# Mutating a minibinder against a Megalocytivirus CARD protein

The binder covers a largely helical surface of a CARD domain-containing protein from Megalocytivirus, where hydrophobic side chains lie among charged ones.

Target sequence: MCSAFSDYESVLRALRMSFLTEFADRHTLMLLMDGLVDVRMLMPDMMVAIKCDTNIRNWARKLIDNACRQGNKVSKVFMILSRSLQPTCAVSVKYASMITQ

Starting 93-residue minibinder: DEEEEEDEEDEEILEALESIRKQLDKAQDIILDLKSGSSKAKKLFKKFHKIFDKFDKVLDKIKSSSSSSKIKAMIRRLKSMMKVLRLLMKAQA

Predicted complex (target, then binder):
């Protein structure tokens, strides 16, 4: 039995502040939300509610907290999508290092 | 009535699109449950890419033959879902 699977939820929680600082682009956050909705990991009603907030940093807060709250699978998808959108951010770099180990 | 005939044809198309969506939901569950880098995962992902290629062709045919905005919107959502699923498979290969 291999016990080496990663804990994406815990890693994502640890990188929360870096995500808020680095993922501050409205267009990029919209693409992230679209991806999560497309795979049913973000409810469309929640996406609408998030987009009503005028503070883009609150979009990022709600998205990362929602992903962590949903568990390891959603946290993994969150990290994968983040990497596809901004490969240089801490979340993306950490995900890349996790899959090479 | 021409309008009623189009609505019934549209309903059949929407049911076919819903069938594709359900198959994509099943594929998503498998993609997320498989261990990254396993030979089982690589073999299944090759199969899913081929199935998604077939779905893309079917969706393109429906899109080109339909004027319904509802059908076109659903096709866009299904293609977008497949794009994300392909990304997930690549990330876990």
């Amino acid at each position: 039995m291999c016990s080496a699977f990663s804990d994406y939820e815990s890693v994502l929680r640890a990188l929360r502040m870096s995500f808020l600082t680095e993922f501050a682009d409205r267009h990029t956050l919209m693409l992230l939300m679209d991806g999560l909705v497309d795979v049913r990991m973000l409810m469309p009603d929640m996406m609408v509610a998030i987009k009503c907030d005028t503070n883009i940093r609150n979009w990022a807060r709600k998205l990362i907290d929602n992903a962590c709250r949903q568990g390891n699978k959603v946290s993994k998808v969150f990290m994968i999508l983040s990497r596809s959108l901004q490969p240089t951010c801490a979340v993306s770099v950490k995900y890349a290092s996790m899959i090479t180990q | 009535d021409e309008e009623e005939e189009e609505d019934e044809e549209d309903e059949e198309i929407l049911e076919a699109l819903e069938s594709i969506r359900k198959q994509l939901d099943k594929a998503q569950d498998i993609i997320l449950d498989l261990k990254s880098g396993s030979s089982k995962a690589k073999k299944l992902f090759k199969k899913f890419h081929k199935i998604f290629d077939k779905f893309d062709k079917v969706l393109d045919k429906i899109k080109s033959s339909s004027s319904s905005s509802k059908i076109k919107a659903m096709i866009r959502r299904l293609k977008s879902m497949m794009k994300v699923l392909r990304l997930l498979m690549k990330a876990q290969a």

The binder's first helix runs past target Arg40, Val39, Val77 and Lys73, while its third meets target Asp38, Val39, Lys76, Val77, Ile80 and Ser84. All structures and effects described here come from computation, and none is confirmed by experiment. Mutations are always in the binder, and each mutant is compared with the current lead, initially the starting design.

## Arg21Ala

Arg21Ala leaves the prediction essentially unchanged. Binder Arg21, in the first helix, places a positive charge near target Arg40. Alanine removes that potential repulsion but makes no lasting contact of its own. The starting design remains the current lead.

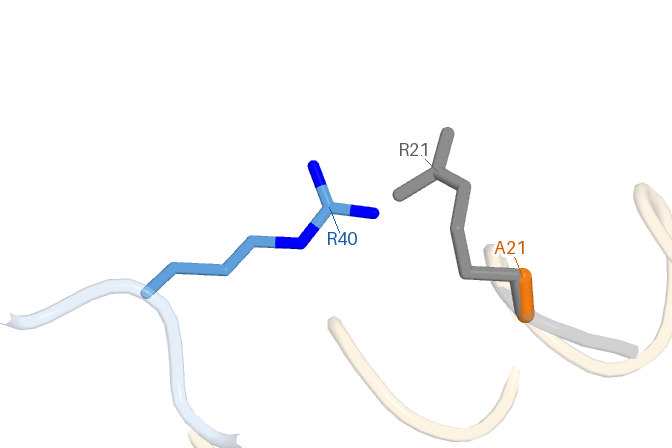
Arg21Ala beside target Arg40, with the old side chain in gray, the new one in orange and target residues in blue. Dashes in these pictures mark polar contacts in a single prediction; the text counts only contacts that most of the models share.

## Asp25Glu, Leu87Ala and Ala91Phe

This mutant comes out behind in the prediction. Binder Glu25 keeps the salt bridge to target Arg40. In the third helix, Ala87 gives up leucine's contact with target Ser84 and only grazes Ile80, while Phe91 lies against target Arg83 instead of Ile80. Poorer packing there may explain the loss, but the mutations are not separated.

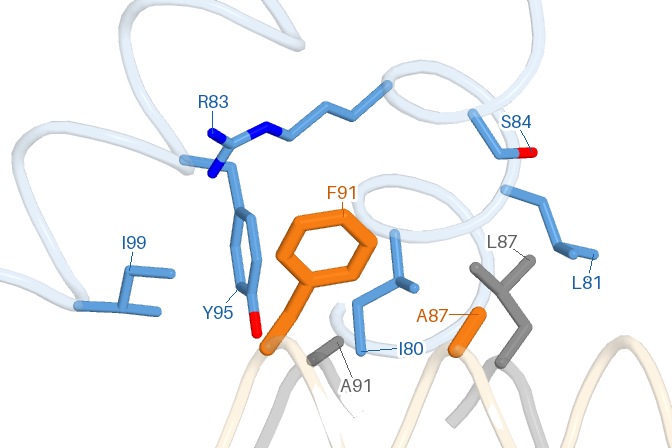
Ala91Phe and Leu87Ala with target Ile80, Leu81, Arg83 and Ser84.

## Lys35Met, Leu87Gln and Leu88Val

The calculation disfavors this combination. Binder loop position 35 makes no stable contact with either side chain. Polar Gln87 only brushes the target around Ser84, and Val88 keeps target Val77 but loses Ile80. Binder Leu32 also shifts from target Val77 to Met41. Thinner hydrophobic coverage is a possible cause.

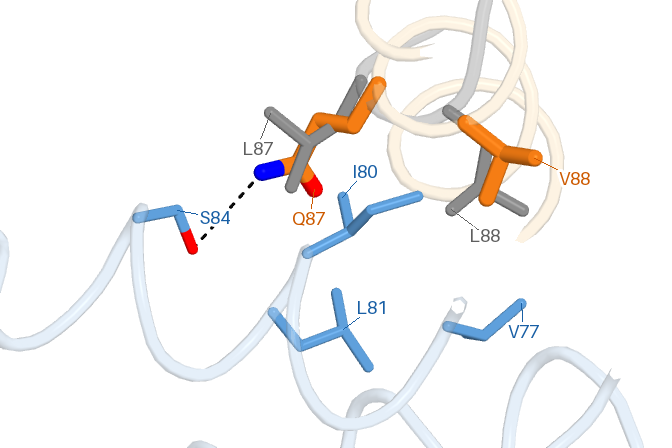
Leu87Gln and Leu88Val with target Val77, Ile80, Leu81 and Ser84.

## Arg21Gln

Arg21Gln gives a large predicted gain and becomes the current lead. Neutral glutamine rests against target Arg40, where arginine brought a like charge. Binder Asp29 gains a salt bridge to target Lys73, Leu32 gains a backbone hydrogen bond to target Lys76, and Ser80 trades its hydrogen bond to target Asp38 for packing. Since alanine changed little, the benefit probably requires contact as well as charge removal.

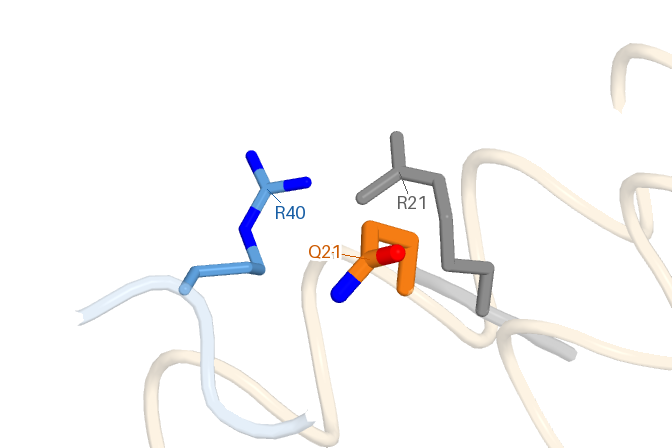
Arg21Gln beside target Arg40.

## Ser36Met, Met81Ile and Val84Phe

By the model, this mutant is far less likely to bind, and it cannot be placed reliably on the target. In the current lead, binder Ser36 touches target Ile99, Met81 spans target Asp38, Val39 and Arg40, and Val84 sits against Asp38 and Val39. Added bulk or branching may not fit these sites.

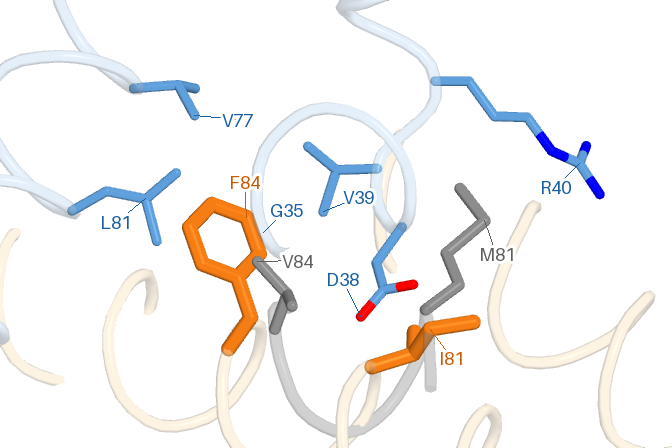
Val84Phe and Met81Ile with target Gly35, Asp38, Val39 and Arg40.

## Gln21Pro, Leu32Ile and Asp33Ser

These mutations fall far behind in the prediction, leaving no trustworthy complex. Each replaces a first-helix contact: Gln21 with target Arg40, Leu32 with target Lys73, Lys76 and Val77, and Asp33 with target Lys73. Proline tends to disrupt helices and serine cannot form a salt bridge, so several causes are plausible.

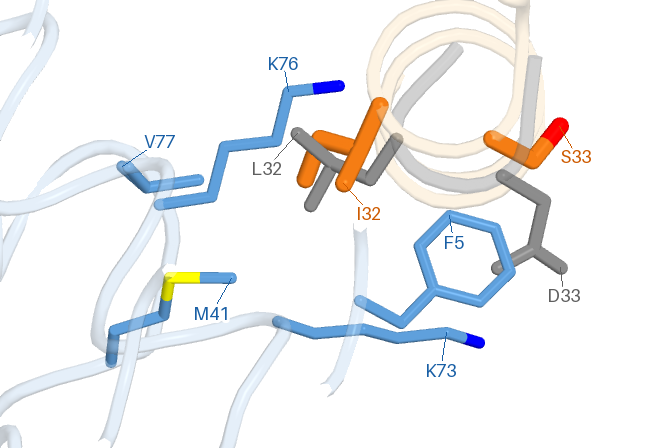
Leu32Ile and Asp33Ser with target Met41, Lys73, Lys76 and Val77.

## Ile13Thr, Ile51Thr and Ser80Asn

The calculation favors this mutant, and all three mutations are carried forward. Binder positions 13 and 51, in the first and second helices, have no persistent target contact before or after. Asn80 lies against target Asp38, as serine did. The contacts do not explain the gain.

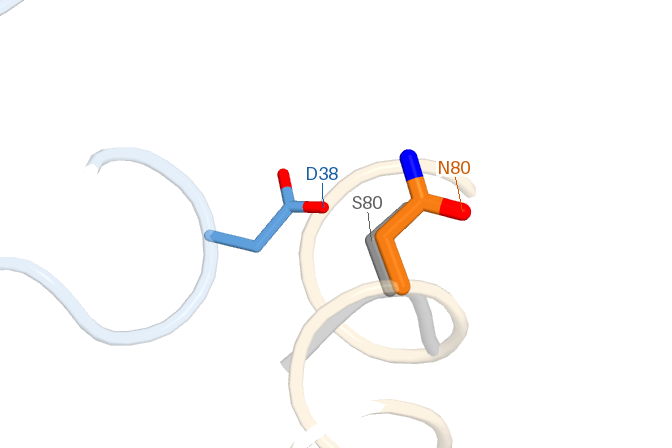
Ser80Asn beside target Asp38.

## Gln28Leu, Lys70Arg and Leu85Ile

This set comes out ahead in the prediction and becomes the current lead. Binder Gln28 touched target Val39 and hydrogen-bonded to its backbone, whereas Leu28 settles against target Met41. Position 70 stays out of contact, and position 85 still only skims target Val39. The hydrophobic pairing of leucine with methionine may help, although it is not tested alone.

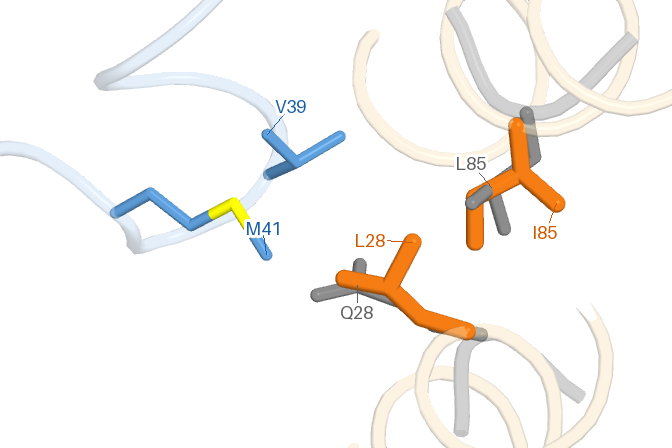
Gln28Leu and Leu85Ile with target Val39 and Met41.

## Asp29Glu, Asp33Asn and Gln92Asp

A large predicted loss follows, so the current lead stands. Binder Glu29 retains the salt bridge to target Lys73, while Asn33 offers only a hydrogen bond. Asp92 forms a salt bridge to target Lys76 but lacks glutamine's packing against Lys76 and Ile80. Binder Leu32 loses its backbone hydrogen bond, Ser36 leaves target Ile99, and Val84 leaves target Asp38. The new charge pair apparently cannot compensate.

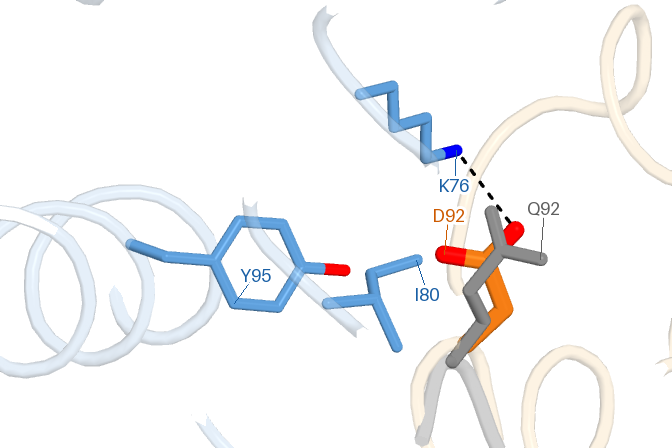
Gln92Asp with target Lys76, Ile80 and Tyr95.

## Ile85Lys

Ile85Lys is strongly disfavored by the calculation, which finds no dependable binding arrangement. Binder Ile85 makes only glancing contact with target Val39, so lost contact is an unlikely explanation. A charge here may instead disturb the binder's own helix packing or the hydrophobic edge of the interface.

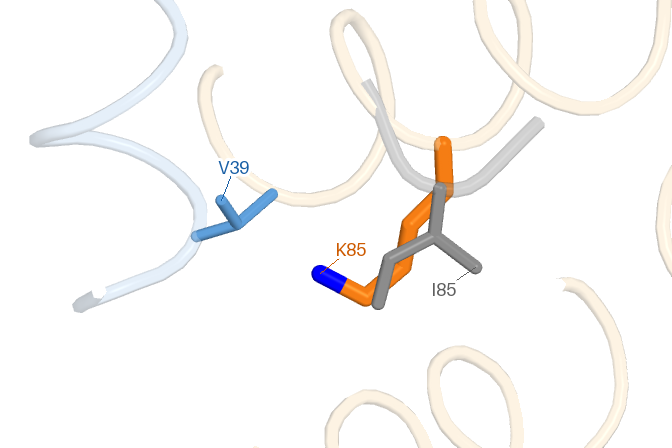
Ile85Lys beside target Val39.

## Glu18Arg, Ser36Asp and Ala73Arg

The prediction is about level with the current lead, which is kept. Neither new arginine engages the target. Binder Asp36 keeps target Ile99 and adds a salt bridge to Lys76 and a hydrogen bond to Tyr95, while binder Leu32 loses its backbone bond to target Lys76. Extra polar contacts need not yield a net benefit.

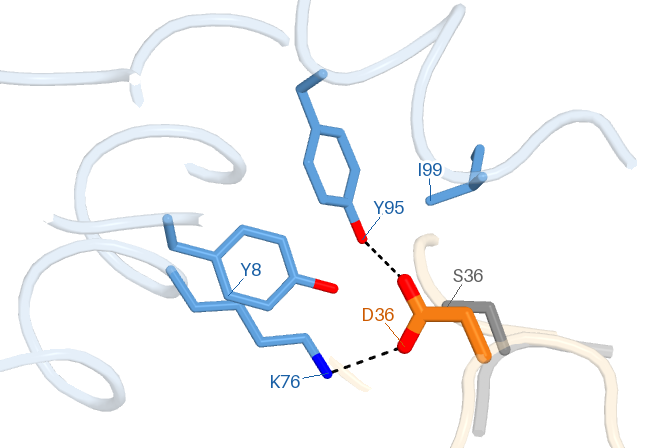
Ser36Asp with target Lys76, Tyr95 and Ile99.

## Lys35Asp, Ala73Arg and Leu88Val

The calculation sees little difference, and the mutant is not adopted. Binder positions 35 and 73 remain out of contact. Val88 holds target Ile80 but releases Val77, and binder Gln92 loses target Ile80. New contacts from binder Gln21, Leu28 and Leu32, to target Arg40, Val39 and Lys76 respectively, may offset this.

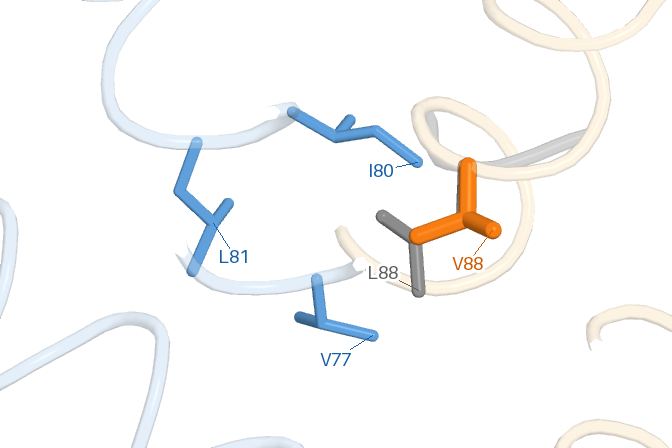
Leu88Val with target Val77, Ile80 and Leu81.

## Asn80Ala

Asn80Ala brings no appreciable predicted change. Alanine touches target Asp38 as asparagine does, suggesting that the amide is dispensable and that Ser80Asn may not account for the earlier gain. The current lead keeps Asn80.

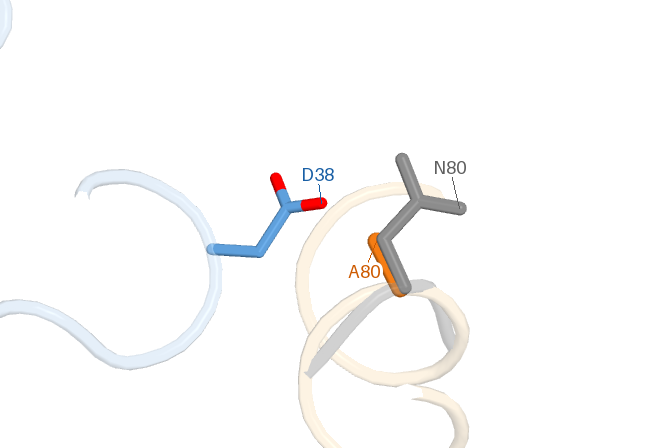
Asn80Ala beside target Asp38.

## Leu28Lys, Leu32Asn and Asn80Asp

The model finds this mutant much less likely to bind and gives it no credible placement. Charged and polar groups replace the binder leucines that cover target Met41 and Val77, and Asp80 would put a negative charge beside target Asp38. Any of these could contribute.

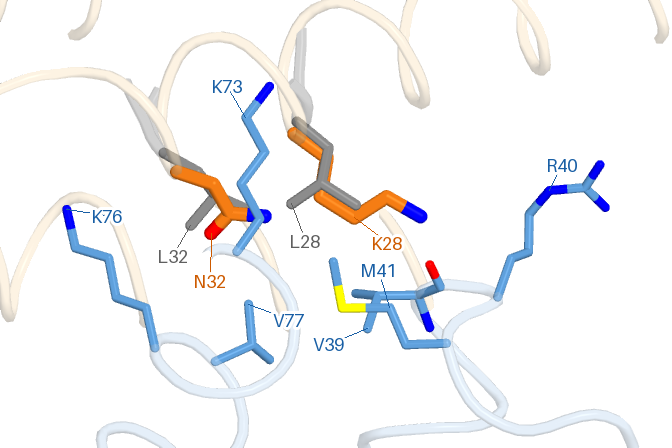
Leu32Asn and Leu28Lys, laid onto the earlier design's pose, with target Met41, Lys73, Lys76 and Val77.

## Asp29Gln

Asp29Gln ties with the current lead in the prediction and is not retained. A hydrogen bond to target Lys73 replaces the salt bridge. A neutral polar partner seems sufficient here, perhaps because binder Asp33 still supplies a negative charge.

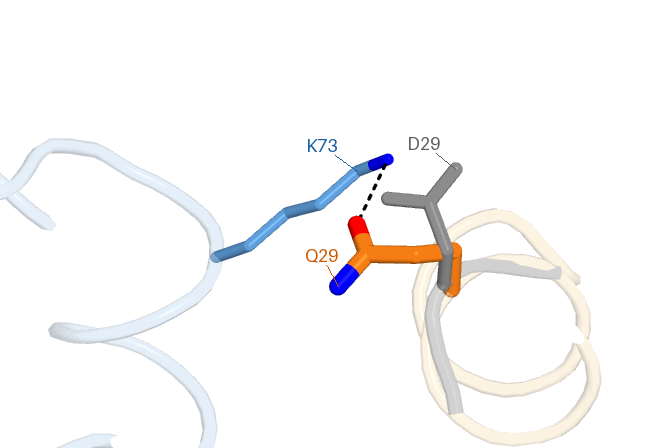
Asp29Gln beside target Lys73.

## Leu88Val

Alone, Leu88Val is neither favored nor disfavored, and leucine stays. Valine again keeps target Ile80 and loses Val77, while binder Leu28 moves from target Met41 to Val39. The interface appears to adjust to a smaller hydrophobic residue. This casts suspicion on Leu87Gln in the earlier combination, although that mutant had a different background.

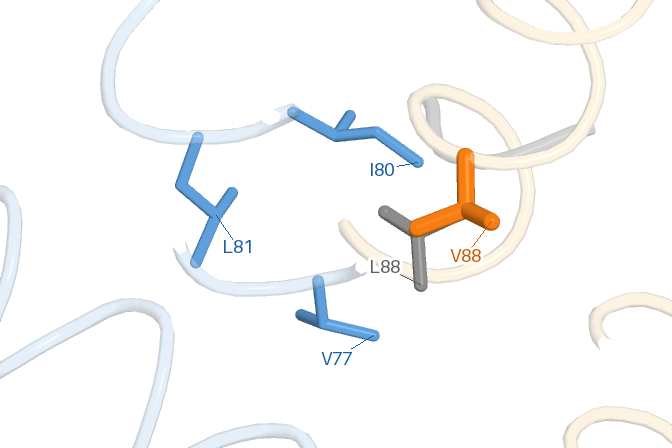
Leu88Val with target Val77, Ile80 and Leu81.

## Asp29Glu, Asp33Asn and Ala91Gly

This mutant shows no clear predicted gain or loss and is set aside. Binder Glu29 bridges to target Lys73, Asn33 loses contact, and Gly91 makes a backbone hydrogen bond to target Tyr95, which alanine only brushed. The first two mutations also accompanied Gln92Asp, which now looks the likelier source of that large loss, unless glycine compensates here.

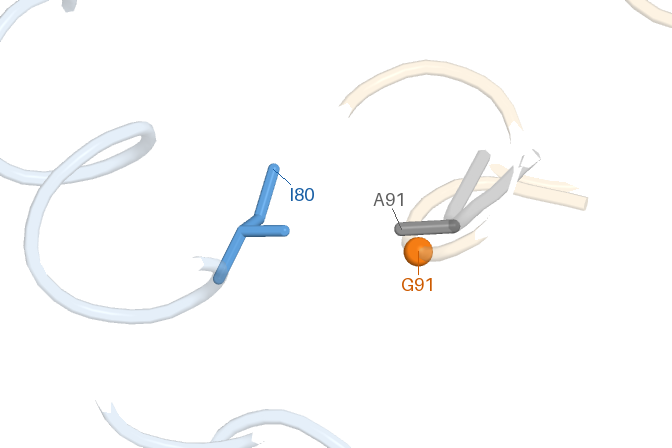
Ala91Gly beside target Ile80.

## Asp29Trp, Leu34Ala and Leu88Lys

The prediction puts this mutant far behind, without a reliable bound structure. Tryptophan removes the binder's Asp29 salt bridge to target Lys73, and alanine shortens a loop residue that grazed target Lys76. Lys88 would bring charge against hydrophobic target Val77 and Ile80, a plausible but unisolated cause.

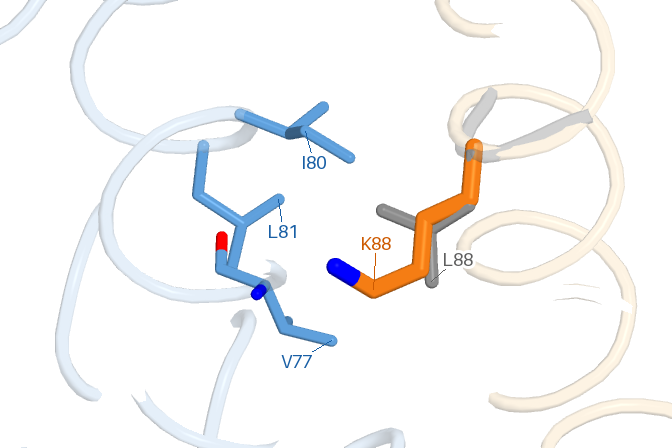
Leu88Lys, laid onto the earlier design's pose, with target Val77, Ile80 and Leu81.

## Glu6Leu, Gln21Thr and Asp29Glu

These mutations produce a predicted loss. Binder position 6 stays out of contact, and Glu29 preserves the salt bridge to target Lys73. The shorter Thr21 scarcely reaches target Arg40. That fits the apparent value of glutamine's reach, though the other mutations may share responsibility.

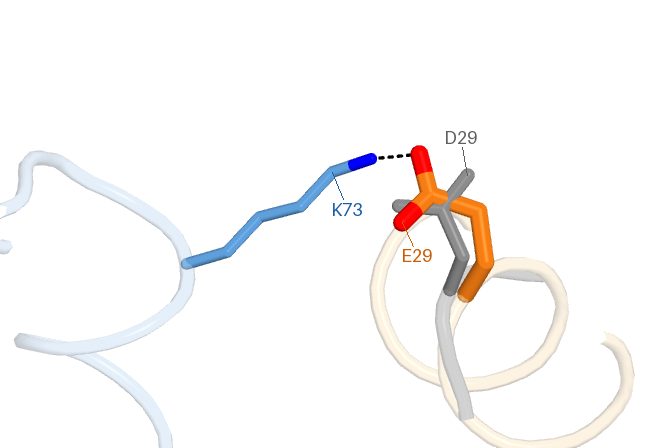
Asp29Glu beside target Lys73.

## What the predictions favor against this target

The best design carries Ile13Thr, Arg21Gln, Gln28Leu, Ile51Thr, Lys70Arg, Ser80Asn and Leu85Ile. It comes out far ahead of the start in the prediction, with a confidently modelled interface.

Final sequence: DEEEEEDEEDEETLEALESIQKQLDKALDIILDLKSGSSKAKKLFKKFHKTFDKFDKVLDKIKSSSSSSRIKAMIRRLKNMMKVIRLLMKAQA

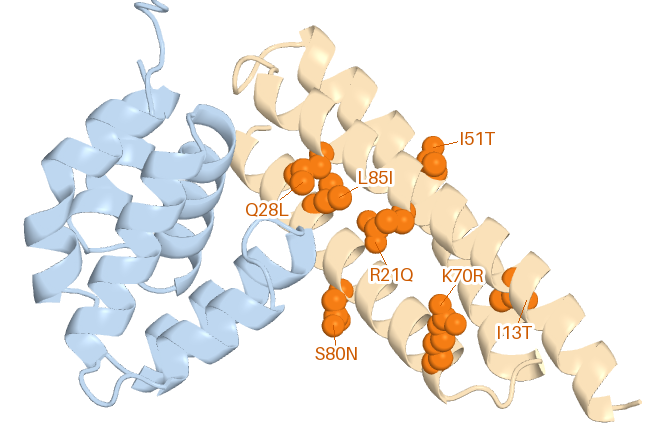
The final complex, with the target in pale blue, the binder in pale orange and side chains that differ from the start as orange spheres.

On the binder's first helix, the predictions favor neutral Gln21 reaching target Arg40, the only gain traced to a single mutation, with Asp25 supplying a salt bridge alongside. Leu28 and Leu32 cover target Met41 and Val77. Binder positions 29 and 33 pair with target Lys73, and either can lose its charge in some settings.

On the third helix, the favored design sets Met81 and Val84 against target Asp38 and Val39, with a small neutral residue at position 80. Position 88 takes leucine or valine against target Ile80, and Gln92 reaches both Ile80 and Lys76.

The predictions argue most directly against arginine at binder position 21 and lysine at 85. Evidence from combined mutations also discourages replacing Leu87, putting charged or polar side chains at 28, 32 or 88, and substituting aspartate for Gln92. Overall, they favor preserving hydrophobic packing over adding salt bridges at its expense.